Nanobody design against a Streptococcus XRE family regulator

The target is an XRE family transcriptional regulator from Streptococcus; the sequence used may be one domain of it.

Target sequence: MTKTAPNRIKALRKEAGLTQQALADHLGLNRQAISSWERGVNSLRVDHAEKVGQFFRVSAGYVLGLTMDKTDHGLRKR

Starting nanobody, numbered sequentially along the chain: QVQLAESGGGLVQAGGSLRLSCAASGRIDDFIVIGWFRQAPGKERDFVAGIFTGDGSPYYADSVKGRFTITRDNYKNTLYLQMDSLKPEDTAVYYCKGWSPSSSFSPPSYVWGQGTLVTVSS

Folding the sequences together gives this model.
């Protein structure tokens, strides 16, 4: 049982209307990797969270479930 | 905010064809992804086809691959769904949906059209 490390990939993907395959293809990733992250089977590395976050225009921290703040720009946070 | 309006639904016999249109009140390229969903009576809304507006790459649900074609006309700000080889299982209300991610100046948004009914008779 490995469904204990929530991330926001599934929610972001479904909100955008993307299949796992379409997201994977667009990002140059493996569909199985996306599936495993969504099911909580494998840990989501920071570099992959950054790649996903760049597409959805949210922070890697938001993708990882570490913050409620979607922005990673830092431009206007202060 | 861009609004979406579907048209082109109707009654068609199995094996027939139908083309749906989704007229946008603004630029389709303001969305990152735009596509079609459908909802059959008593069922959940299911993905049908989508397109990445940046490069025009389409993607499809397995159930419609080879039968449906999504296209767009950026001059008319209109998304199309060409539906060929229609089956009774394709009977549903078809919805157009556009999605934009958040930015420094706006929250994420998505827009649904009102839907257009497609009925495929056997």
């Amino acid at each position: 049982m490995t469904k204990t490390a929530p991330n926001r990939i599934k929610a972001l993907r479904k909100e955008a209307g993307l299949t796992q395959q379409a997201l994977a293809d667009h990002l140059g990733l493996n569909r199985q990797a996306i599936s495993s992250w969504e099911r909580g089977v494998n840990s989501l590395r920071v570099d992959h969270a950054e790649k996903v976050g760049q597409f959805f225009r949210v922070s890697a921290g938001y993708v990882l479930g570490l913050t409620m703040d979607k922005t990673d720009h830092g431009l206007r946070k202060r | 905010q861009v609004q979406l309006a579907e048209s082109g639904g109707g009654l068609v016999q199995a094996g027939g064809s139908l083309r749906l249109s989704c007229a946008a009140s603004g630029r389709i390229d303001d969305f990152i992804v735009i596509g079609w969903f459908r909802q059959a009576p008593g069922k959940e809304r299911d993905f049908v086809a989508g397109i990445f507006t940046g490069d025009g790459s389409p993607y499809y649900a397995d159930s419609v691959k080879g039968r449906f074609t999504i296209t767009r006309d950026n001059y008319k700000n209109t998304l199309y769904l060409q539906m060929d080889s229609l089956k009774p299982e394709d009977t549903a209300v078809y919805y157009c949906k556009g999605w934009s991610p958040s930015s420094s100046f706006s929250p994420p948004s998505y827009v649904w059209g009102q839907g257009t009914l497609v009925t495929v008779s056997s």

Nothing here was measured: the structures are models, and every verdict on binding comes from a computed judgement of the modelled interface.

The first variant made one swap in CDR3, P108S. It was predicted to stabilize the complex and became the running best. P108 had rested against the target's K70, a loop lysine, while S108 made no steady contact with the target. The contacts therefore don't show where the gain came from; perhaps a greasy proline against a charged lysine was worth little to begin with.

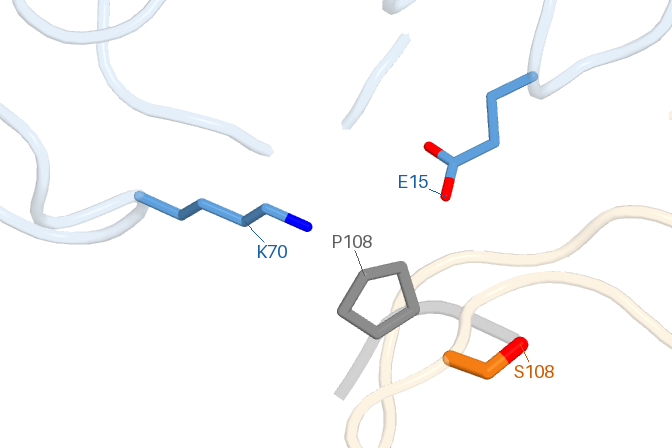
P108S in close-up with the target's E15 and K70; the old side chain is gray, the new one orange and the target's residues blue. Here and below, any dashes link polar atoms that lie close in one sampled model; only those that persist from model to model count as bonds in the text.

The next variant combined V33I in CDR1 with P101L and S109D in CDR3. It was predicted to be highly damaging, so none of the three was kept. I33 still sat against the target's L18, and L101 still covered R57, as the valine and proline had. The clearer change was at 109, where the serine had hydrogen-bonded to the target's E15 and the aspartate held no steady contact. Two acids so close together would probably repel. I32 also lost its place against F55, and the three swaps can't be separated.

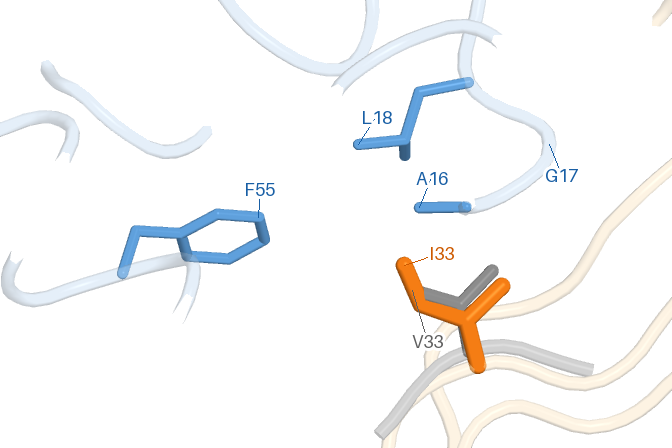
V33I in close-up with the target's A16, G17, L18 and F55.

K97R and Y110V, both in CDR3, were tried together on the running best. The pair outperformed it in silico, and both swaps were carried forward. Like the lysine before it, R97 used its side chain to hydrogen-bond to the backbone of the target's E15. Y110 had lain against E15, and the smaller V110 made only slight contact there. Meanwhile the unchanged S108 picked up a hydrogen bond to E15, which may account for part of the gain. Which swap mattered more is unknown.

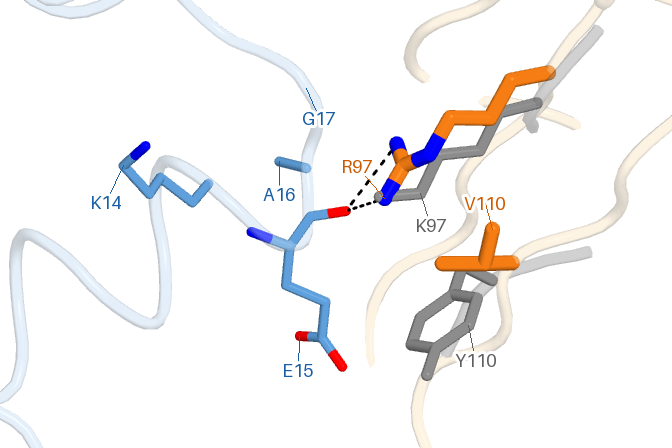
K97R and Y110V in close-up with the target's K14, E15, A16 and G17.

S102P was a single swap near the middle of CDR3. It was predicted to be tolerated, ranking level with the running best, and was not carried forward. S102 had only grazed the target's F56, R57 and K70. P102 settled against R57 instead, a firmer contact that brought no predicted benefit by itself, possibly because this spot lies at the edge of the interface.

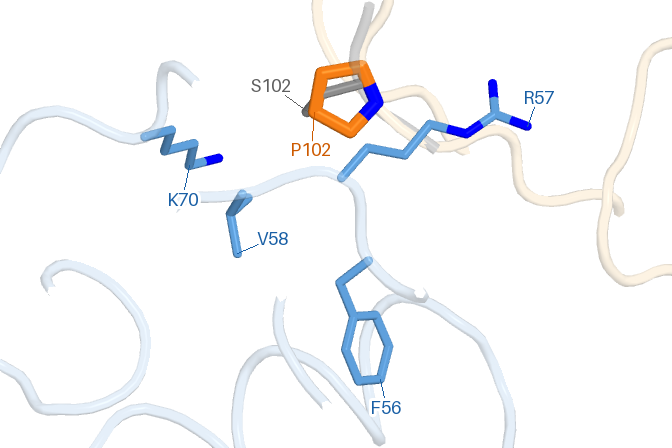
S102P in close-up with the target's F56, R57, V58 and K70.

Two CDR2 positions changed together in F52W/Y59I. The pair was predicted to destabilize the complex strongly, and the running best stood. F52 had been nestled among the target's L18, A22, H26 and F55. Y59 had touched L18 and A22 while its side chain hydrogen-bonded to the backbone of G17. The variant's model was too uncertain to say what replaced these contacts. Tryptophan is bulkier than phenylalanine and isoleucine has no aromatic ring, so either swap could have upset the fit.

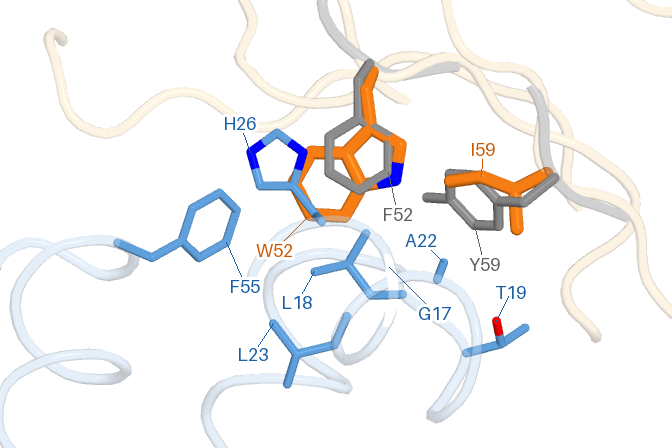
F52W and Y59I, with the variant laid onto the earlier design's pose, beside the target's G17, L18, T19, A22, L23, H26 and F55.

I32L altered one CDR1 residue. The variant ranked about level with the running best, which stayed as it was. Both side chains lay against the target's F55. They are greasy and equal in size, differing only in where they branch, which probably explains why the swap made so little difference.

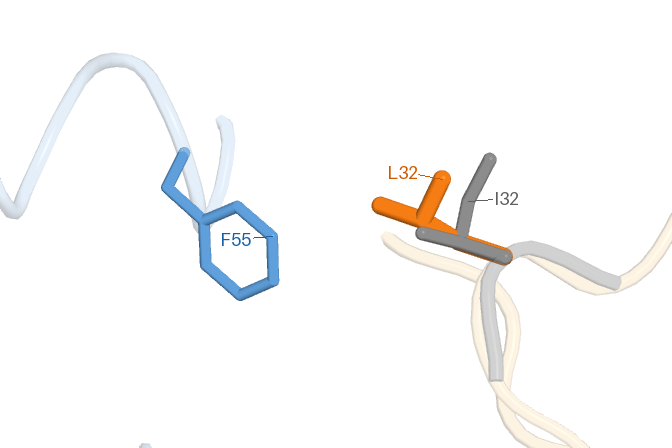
I32L in close-up with the target's F55.

V33L, Y59K and P101A came as a set spanning all three CDRs. The set was predicted to be severely damaging, and nothing from it was kept. Before the change, V33 touched the target's L18, Y59 covered L18 and A22 and hydrogen-bonded to the backbone of G17, and P101 lay on R57. The new complex could not be modelled reliably, so the fate of these contacts is unclear. Y59K is a plausible culprit, since it offers a charged chain to greasy L18 and A22, but the set doesn't isolate it.

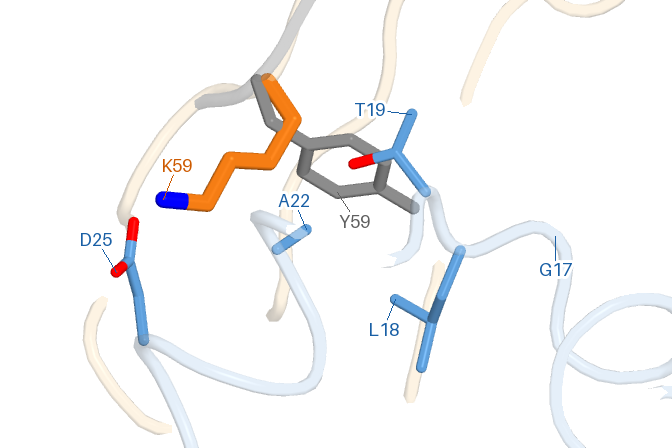
Y59K, with the variant laid onto the earlier design's pose, beside the target's G17, L18, T19, A22 and D25.

R97K, W99Y and V110S were all made in CDR3. Together they underperformed the running best in silico, and R97, W99 and V110 remained. K97 kept the hydrogen bond to the backbone of the target's E15, and S110 added another to the same backbone. W99, however, had spanned E15, A16, F55 and F56, while Y99 reached only the first two. The smaller ring's loss of aromatic contact is a likely reason for the drop, though V33 and F47 also shifted, losing L18 and T19.

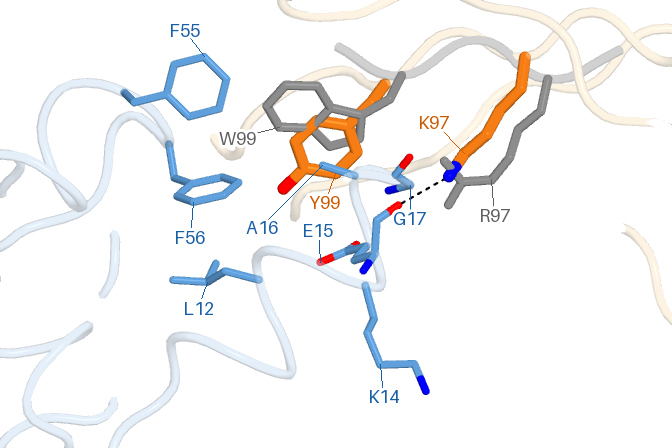
W99Y and R97K in close-up with the target's L12, K14, E15, A16, G17, F55 and F56.

I32V in CDR1 was joined by S102P and S104R in CDR3. This variant ranked higher than the running best, and all three swaps were carried forward. V32 stayed against the target's F55, P102 sat on R57, and W99 gained a hydrogen bond to E15. R104 ended up near R78, another positive charge, which would normally be unfavorable, so the gain probably arose elsewhere. S102P had made no difference alone, and the contacts don't settle which swap or combination helped.

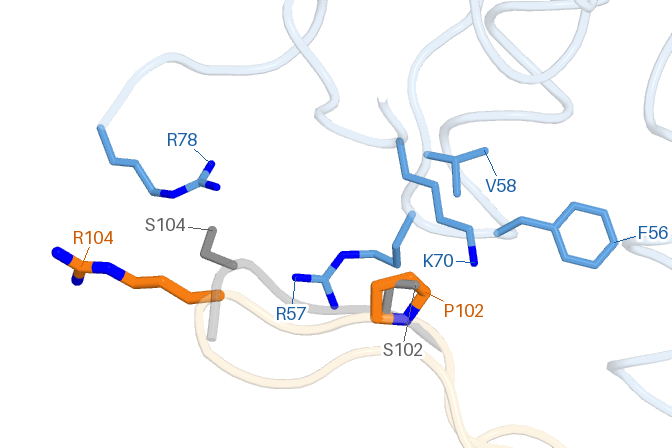
S102P and S104R in close-up with the target's F56, R57, V58, K70 and R78.

R97N tested one CDR3 position alone. It was predicted to be highly damaging, and R97 stayed. The arginine side chain had hydrogen-bonded to the backbone of both K14 and E15 on the target, whereas N97 held no steady contact. W99 also lost its hydrogen bond to E15, and a new touch between the framework's F37 and G17 did not make up for it. Asparagine is polar but shorter and uncharged, so it probably could not do arginine's job.

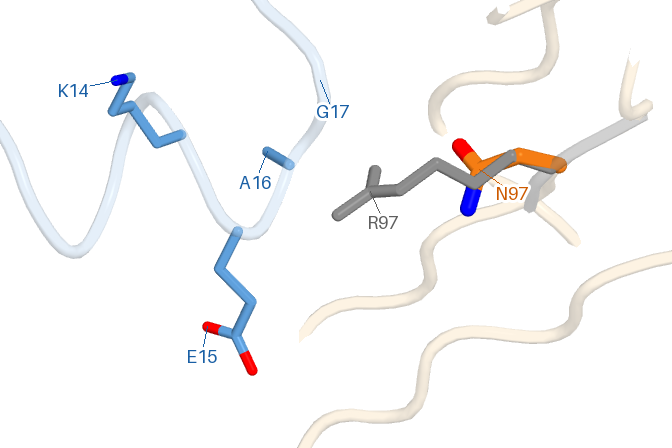
R97N in close-up with the target's K14, E15, A16 and G17.

F52P in CDR2 was combined with P102R and S103V in CDR3. The variant was predicted to destabilize the complex, and the running best was unchanged. F52 had reached L18, A22, H26 and F55 on the target, but P52 kept only F55. R102 left R57 for a slight brush with K70, and V103 touched nothing steadily. The whole pose shifted: the backbones of D29 and F31 gained hydrogen bonds to R57, while W99 lost its contacts with E15 and F55. Losing the large aromatic ring at 52 probably contributed, but the swaps were not separated.

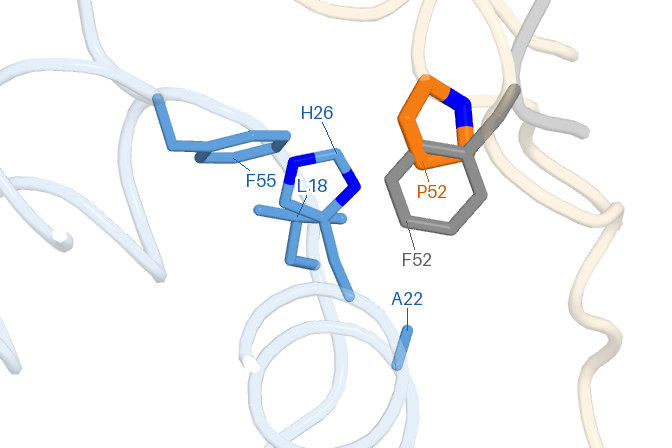
F52P in close-up with the target's L18, A22, H26 and F55.

D29S and V32M in CDR1 were paired with R97K in CDR3. The result ranked lower than the running best, and no swap was kept. Neither D29 nor S29 held a steady contact. M32 still lay against the target's F55, and K97 still hydrogen-bonded to the backbone of K14 and E15. The one recorded loss was W99's hydrogen bond to E15. That may be part of the cost, but the contacts don't fully explain the result.

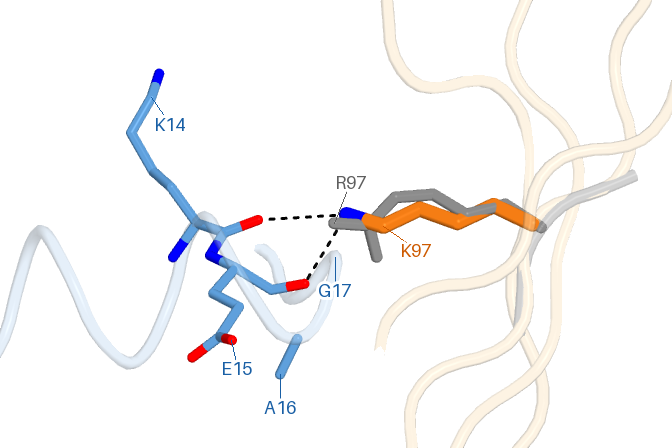
R97K in close-up with the target's K14, E15, A16 and G17.

F52Y in CDR2 was tried with R104F and S108G in CDR3. This variant was predicted to be damaging, and the running best held. Y52 kept H26 and F55 on the target but gave up L18 and A22. F104 made no steady contact, and G108, having no side chain, lost the serine's hydrogen bond to E15. The pose moved as well, taking V33 off L18 and F47 off T19. Tyrosine's added hydroxyl may suit this greasy patch poorly, although the other two swaps could share the blame.

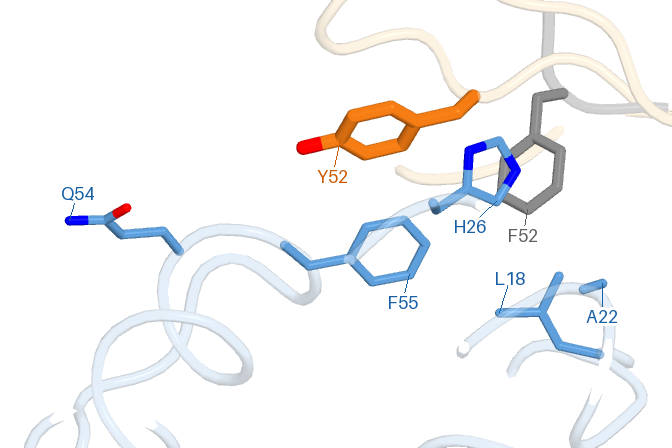
F52Y in close-up with the target's L18, A22, H26, Q54 and F55.

P101S and P102G replaced two neighboring CDR3 prolines. The pair underperformed in silico, and both prolines stayed. Each had rested on the target's R57. S101 instead used its side chain to hydrogen-bond to the backbone of F56 and its own backbone to hydrogen-bond to K70, while G102 held nothing steadily and W99 lost its bond to E15. The new hydrogen bonds evidently did not compensate in the prediction, perhaps because serine and glycine make a looser loop than two prolines.

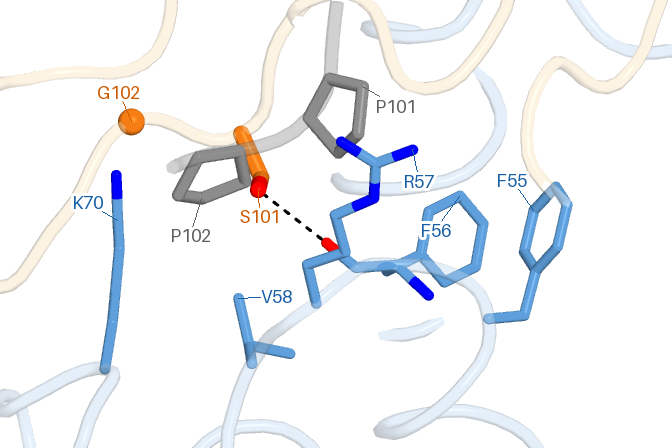
P101S and P102G in close-up with the target's F55, F56, R57, V58 and K70.

Y59F removed a single hydroxyl from CDR2. It was predicted to be tolerated, with no clear change in rank, and Y59 was retained. F59 gave up the hydrogen bond to the backbone of the target's G17 but still covered L18 and A22. This suggests that the aromatic ring does most of the work here and the hydroxyl adds little.

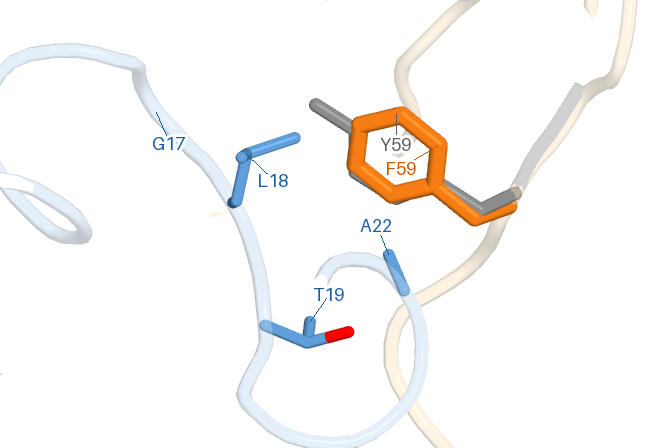
Y59F in close-up with the target's G17, L18, T19 and A22.

R97T was another single swap in CDR3. It was predicted to destabilize the complex strongly, so R97 stayed. T97 lost the side-chain hydrogen bonds to the backbone of the target's K14 and E15 and found no steady replacement. F37 and F47 both moved onto G17, without rescuing the prediction. Threonine is short and uncharged, which probably leaves it unable to stand in for arginine.

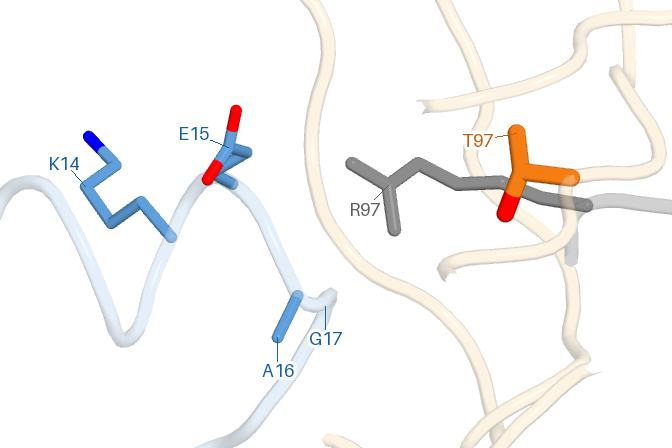
R97T in close-up with the target's K14, E15, A16 and G17.

The overall best was therefore the variant that brought in I32V/S102P/S104R, on top of the earlier P108S and K97R/Y110V. It was predicted to bind far better than the starting design, with a confidently modelled interface.

Final design: QVQLAESGGGLVQAGGSLRLSCAASGRIDDFVVIGWFRQAPGKERDFVAGIFTGDGSPYYADSVKGRFTITRDNYKNTLYLQMDSLKPEDTAVYYCRGWSPPSRFSPSSVVWGQGTLVTVSS

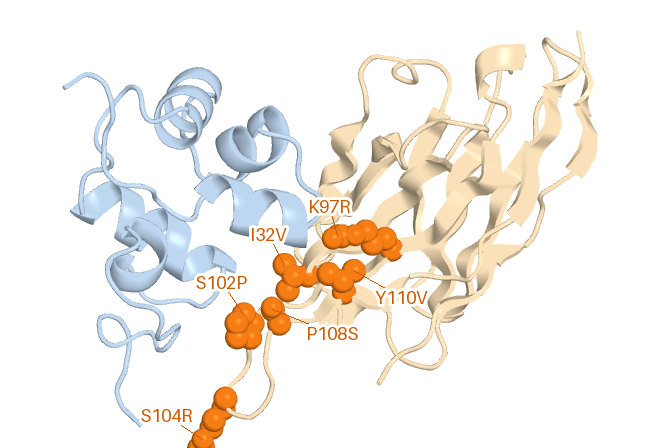
The whole final complex, with the target pale blue, the binder pale orange and the side chains that differ from the start shown as orange spheres.

Taken together, the predictions favor a binder that pairs a greasy, aromatic surface with one well-anchored positive charge. The clearest requirement is at 97, which needs a long, positively charged side chain to reach the backbone of the target's K14 and E15. Asparagine and threonine each failed there alone. Arginine looks preferable to lysine, but that swap was always made alongside others. Position 59 wants an aromatic ring over L18 and A22, and tyrosine and phenylalanine serve about equally.

Other preferences are less certain because the swaps came in groups. F52 appears to suit the patch formed by L18, A22, H26 and F55, since variants with tryptophan, proline or tyrosine there all fell behind. W99 seems worth keeping for its broad reach over E15, A16, F55 and F56. Position 32 accepts small, greasy side chains against F55, and V33 is best left alone. P101 is the safer choice beside R57, while 102 tolerates serine or proline. At 108, serine beat proline by itself, and it later hydrogen-bonded to E15.

The predictions advise against short, uncharged residues at 97 and against losing the ring at 59. More tentatively, they warn against an acid at 109, facing E15, and against glycine at 102 or 108. R104 belongs to the best design, but its closeness to R78 makes it a doubtful feature to copy.